The starting design was a nanobody directed at a response regulatory domain-containing protein from Niabella. In its model, the framework and CDR2 lay against a target helix, while CDR3 reached a neighboring helix and the loop after it.

Target sequence: MKKDVLIIEDDNDTGYLVAYVLKGAHYEVRRGASASDLEFELSAKLPDVILLDIMLPDGNGIDLCRKIKKSKLTSHIPVIIMSAHQSGNLEAARADGFINKTFRIMEVIASVKRVC

Starting nanobody: DVQLQESGGGSVQAGGSLTLSCTASGLISSDTLMGWYRQAPGKERELIATIKGTSDAKYKDSVQGRFIITRDNTGDNTKSTVTLQMNRLKPEDTAVYYCNTLDLDLDRLTWGQGTRVTVSS

The predicted pose of the binder on its target:
């Protein structure tokens, strides 16, 4: 069975590129653009990994990651944080990985494979 | 704790309408996500609509424009009712419809028992 990757990214071009790359690597991909989309998709089906942007129109990806890791319902799901800027709070959120969208987006397959 | 009870299911001819209701017992915050799912015979359960607050609604493409989710929170917040107005029903809408709520802060996922909808051609 293919692994299911949930991408939460409000920039459509970045979200499309990440999804395109992962589909080419034979992952199933779902996309959302907001914290409410994350809640929507989690209630539909728990994914095998979440790629989560820090800057979302209705929330902060660091805080969302912390919530995911704290809940018994979702704490098993690896979370990879995506950011255009360096973040110093990744350890507090207990993220499983990090991708710098500006310089290292091409590493998305390796990052997903490492946590799945 | 929260319990959910669906009602309003039944049989209807294609093109018809039905209104489903989901009543929550217990305290649910107005910001808690509530949703409707359905499971057709031989298929996986699928999410078709959610609402957060009273106006932040989202829909699966297959029901967009035909289904309307609304939510009414009573003034004291001890009851919450979510309604799914289903218009221009098609035979492929035949399913058991489930209500749910997800609250990650309270580590809570609650499902109702389901209400059956049958749409005949």

Residues are numbered sequentially along each chain, without an antibody numbering scheme. All structures and outcomes here were computed, and none was measured in an assay.

On the first helix, the binder's Leu47, Thr50 and Lys58 surrounded the target's Phe40, and its Lys52 and Lys58 formed salt bridges with Glu39 and Asp37, respectively. In CDR3, Asp105 paired with the target's Lys67, and Asp107 hydrogen-bonded to the target loop from Ser71 to Leu73. Each round introduced substitutions into the binder's parent sequence, the best design up to that point.

With D107N and R108K, both in CDR3, the predicted association with the target deteriorated. The variant could not be placed reliably, so its contacts were unknown. Asp107 had gripped the target loop, whereas Arg108 only grazed Leu73. Losing the carboxylate was a plausible cause, but this round could not separate the substitutions, and both were dropped.

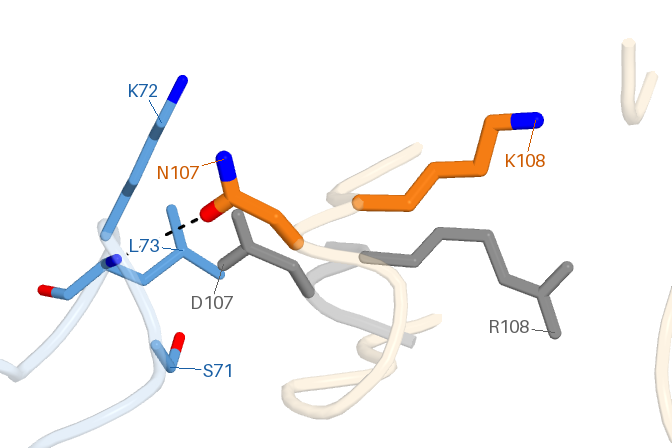
D107N and R108K by the target's Ser71, Lys72 and Leu73, with old side chains gray, new ones orange and target residues blue. Throughout, dashed lines are the polar contacts of just the one model drawn; the text follows the consensus of the predictions, so the two can differ.

Next to the parent sequence, the R108W variant was predicted to bind about equally well. The indole reached the target's Ser43, Leu46 and Leu73, while the binder's Lys58 lost its packing against Asp37. The added contact brought no net gain, and Arg108 stayed.

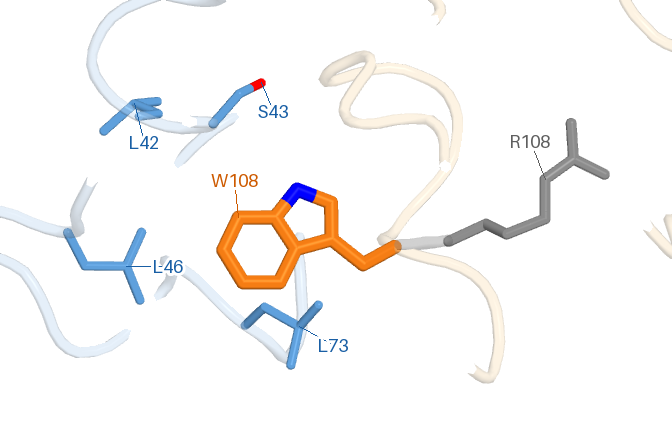
R108W with the target's Leu42, Ser43, Leu46 and Leu73.

Y59D in CDR2 and L104W in CDR3 were together favorable for predicted binding. Leu104 had rested on the target's Ser71, whereas tryptophan lay against Leu42, Lys67 and Ile68, spanning both helices. Asp59 merely brushed Phe40, where tyrosine had made no lasting contact. Burial of the indole was the likelier source of the gain, although it was not tested alone and several neighbors lost packing. Both substitutions entered the parent sequence.

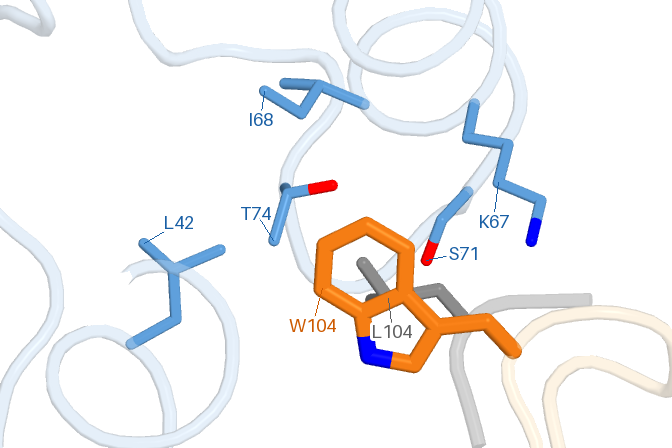
L104W with the target's Leu42, Lys67, Ile68, Ser71 and Thr74.

The L102W change in CDR3 seemed to help in the model. In the new parent sequence, Leu102 only skimmed the target's Ser43 and Leu73. Tryptophan settled against Leu42, Leu73 and Thr74, and the binder's Asp105 regained its salt bridge with Lys67. The larger side chain probably filled a hydrophobic space that leucine could not, and it was carried forward.

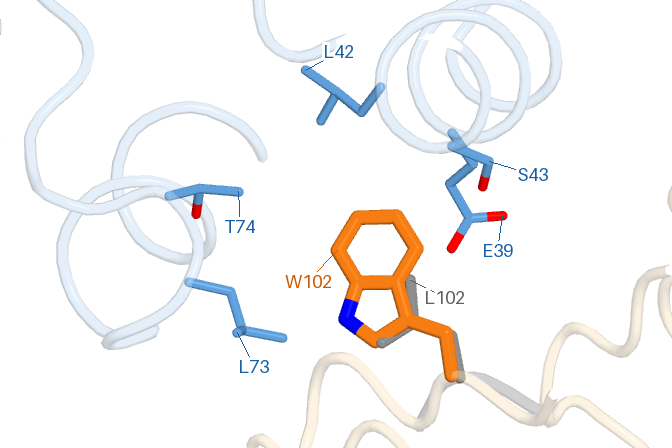
L102W with the target's Glu39, Leu42, Ser43, Leu73 and Thr74.

With T50I in CDR2, the modelled association seemed to hold. Threonine had touched the target's Phe40, and isoleucine added Ser43 and Ala44. The binder's Leu47, however, withdrew from Phe40 and Ser43, suggesting that packing had mostly been redistributed. Thr50 was retained.

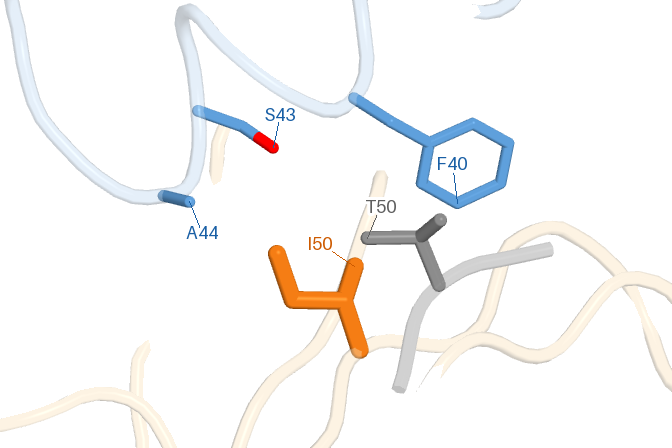
T50I with the target's Phe40, Ser43 and Ala44.

Compared with the parent sequence, the CDR2 variant K58N was predicted to bind far worse. Lysine had lain along the target's Ser36 and Phe40 and formed a salt bridge with Asp37. Asparagine, shorter and neutral, kept only the Phe40 contact. A new salt bridge from the binder's Lys60 to Glu41 did not compensate, so reach and positive charge at position 58 appeared important. Lys58 stayed.

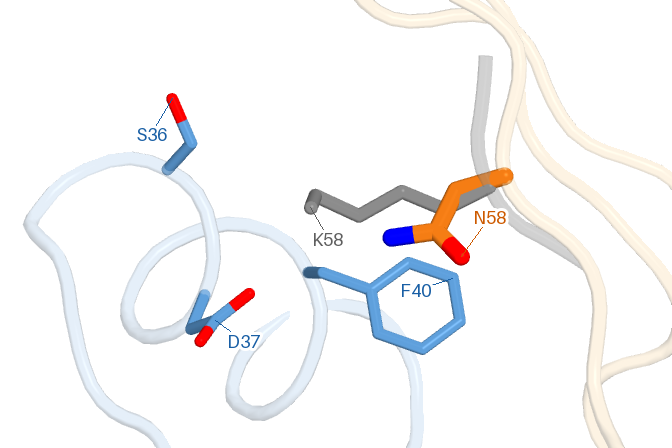
K58N with the target's Ser36, Asp37 and Phe40.

G53I in CDR2, combined with the reversion W102L, was unfavorable for predicted binding. Neither glycine nor isoleucine at position 53 made a lasting contact, while leucine gave up the tryptophan's firm packing on the target's Leu42, Leu73 and Thr74. Given the earlier gain from L102W, the reversion could account for the loss, leaving the effect of Ile53 uncertain. Neither was kept.

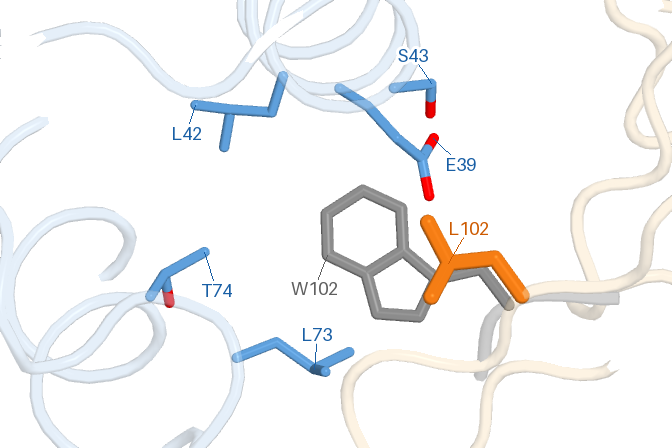
W102L with the target's Glu39, Leu42, Ser43, Leu73 and Thr74.

The D107N change, now made alone, seemed to hurt predicted binding and was discarded. Asparagine preserved the hydrogen bonds to the target's Ser71 and the Lys72 backbone, though it lost packing on Ser71. Because the two side chains are nearly the same shape, the result pointed to charge: a carboxylate accepts stronger hydrogen bonds and may also benefit from the nearby lysines.

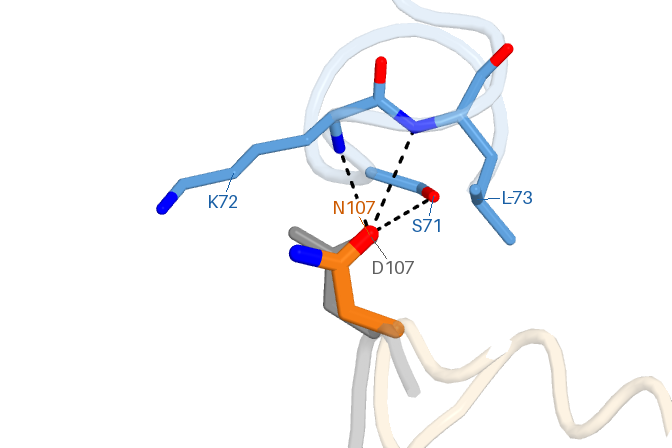
D107N with the target's Ser71, Lys72 and Leu73.

With L33H in CDR1, the computed association deteriorated. Leucine had made only glancing contact with the target's Glu39 and Ser43, and histidine gained a hydrogen bond to Glu39. Meanwhile, the binder's Leu47, Thr50 and Lys52 each lost packing on that helix. The new bond may not have repaid the cost of desolvating a polar ring, and Leu33 remained.

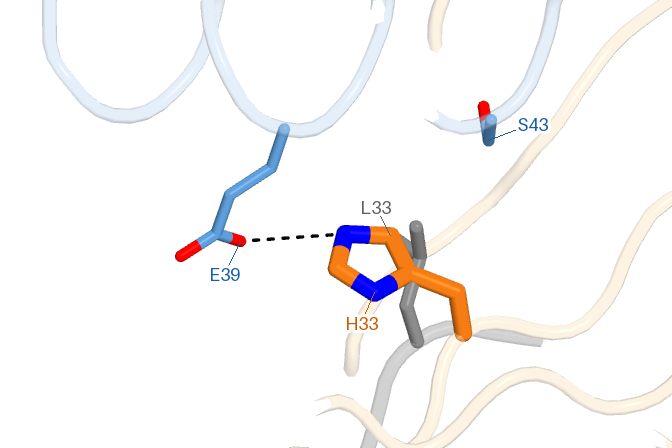
L33H with the target's Glu39 and Ser43.

Beside the parent sequence, the D59E variant was expected to bind about as well. Either acid only brushed the target's Phe40, so the extra methylene apparently had little to engage. Asp59 was left in place.

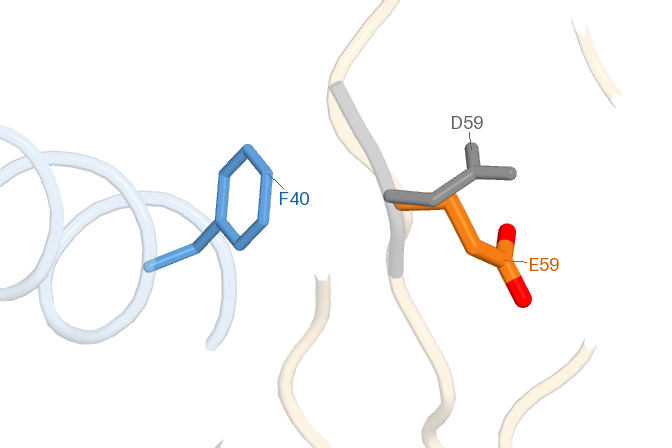
D59E with the target's Phe40.

D107Q was strongly unfavorable for predicted binding and was not adopted. Glutamine still lay against the target's Ser71 and Lys72 and bonded to the Lys72 backbone, but the hydrogen bond to Ser71 was gone. Like asparagine it lacked the charge, and its extra length probably spoiled the geometry as well.

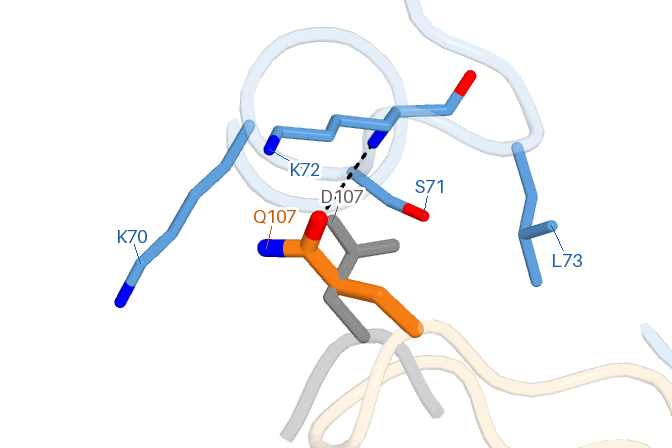
D107Q with the target's Lys70, Ser71, Lys72 and Leu73.

The paired L33P and T50Y changes seemed to hurt badly in the prediction, which yielded no trustworthy arrangement of the complex. Proline could have distorted the CDR1 backbone, and tyrosine could have crowded the target's Phe40 where threonine had fitted. Neither explanation could be confirmed, and the parent sequence was unchanged.

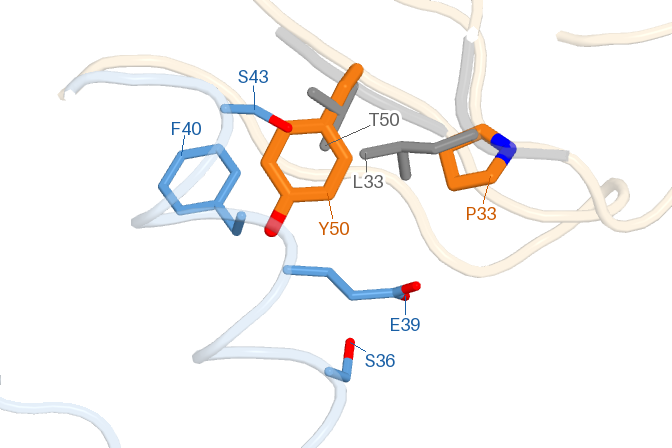
T50Y and L33P, overlaid on the earlier design's pose, with the target's Ser36, Glu39, Phe40 and Ser43.

With W102L and D107S, the modelled association deteriorated sharply. Leucine held only the target's Leu73, and serine kept only the hydrogen bond to the Lys72 backbone. Two CDR3 anchors had been pared back at once, with the share of each unresolved, and the pair was rejected.

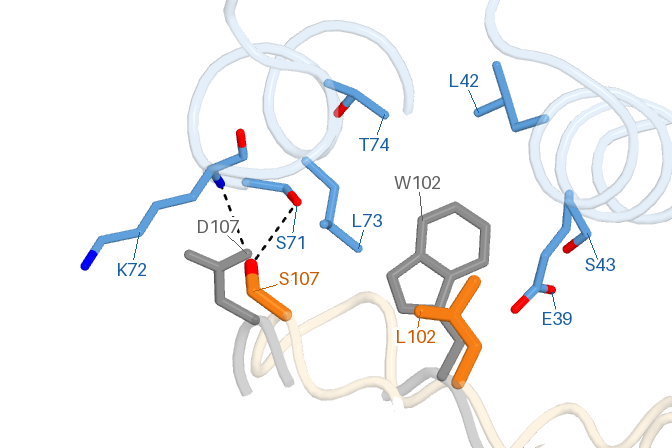
W102L and D107S with the target's Glu39, Leu42, Ser43, Ser71, Lys72, Leu73 and Thr74.

Relative to the parent sequence, the CDR3 variant L109G was predicted to bind worse. Leucine had covered the target's Leu73, which glycine could not reach. The lost hydrophobic contact, perhaps along with a more flexible loop, offered a likely explanation. Leu109 was kept.

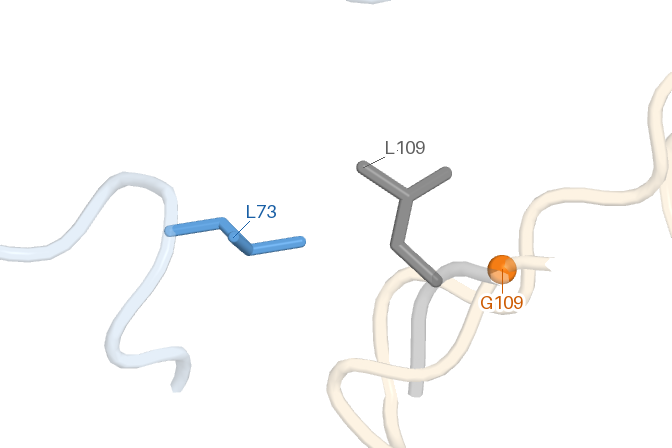
L109G with the target's Leu73.

L33F was favorable for predicted binding and joined the parent sequence. Where leucine had scarcely reached the helix, phenylalanine lay against the target's Glu39, Phe40 and Ser43, and the binder's Trp104 gained contact with Thr74. Leu47 and Lys52 lost some packing, much as they had with histidine. The contrast suggested that this site rewarded a larger, nonpolar ring that could reach Phe40.

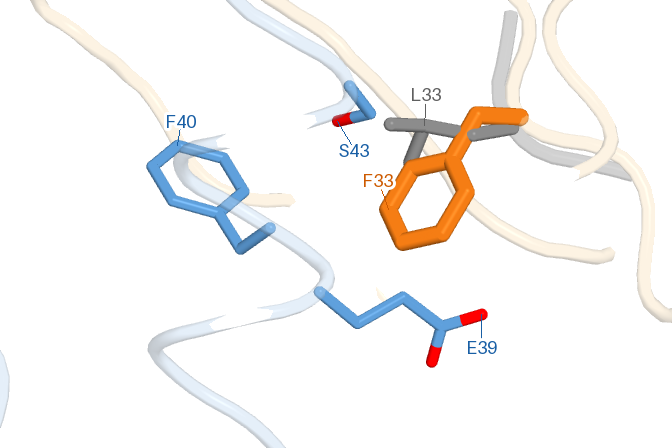
L33F, with the old binder overlaid on the new pose, and the target's Glu39, Phe40 and Ser43.

The D31R change in CDR1 seemed to help predicted binding and was adopted. Aspartate had made no lasting contact, whereas arginine formed a salt bridge with the target's Glu39. It also came near the positively charged Lys67, but the attraction apparently outweighed that repulsion.

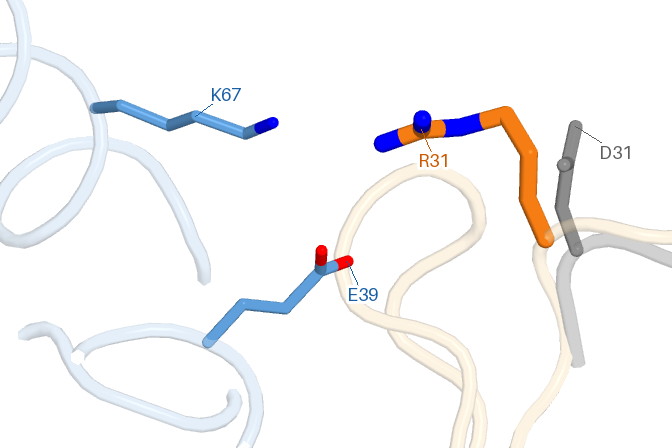
D31R with the target's Glu39 and Lys67.

The best design overall carried D31R, L33F, Y59D, L102W and L104W. Its interface was modelled with confidence, and its predicted binding was far better than that of the starting design.

Final nanobody: DVQLQESGGGSVQAGGSLTLSCTASGLISSRTFMGWYRQAPGKERELIATIKGTSDAKDKDSVQGRFIITRDNTGDNTKSTVTLQMNRLKPEDTAVYYCNTWDWDLDRLTWGQGTRVTVSS

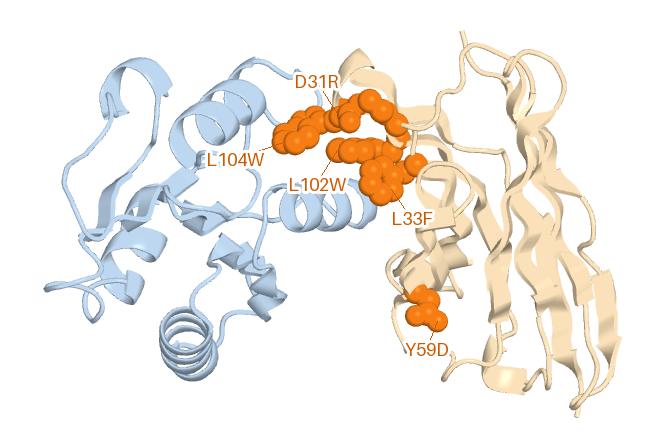
The whole final complex, with the target pale blue, the binder pale orange and side chains that differ from the start as orange spheres.

The predictions favored large aromatic side chains on this target's hydrophobic surfaces: tryptophans at binder positions 102 and 104 over Leu42, Ile68 and Leu73, and phenylalanine at 33 against Phe40. Around them they favored complementary charges, with Arg31 and Lys52 facing the target's Glu39, Lys58 facing Asp37, and Asp105 facing Lys67. The Ser71 loop was best served by a short, negatively charged aspartate at binder position 107, and a leucine at 109 was worth keeping.

Isoleucine at 50, glutamate at 59 and tryptophan at 108 were tolerated without predicted benefit. The substitutions to avoid were those that neutralized Lys58 or Asp107, shrank Trp102 or Leu109, put histidine at 33, or combined proline at 33 with tyrosine at 50.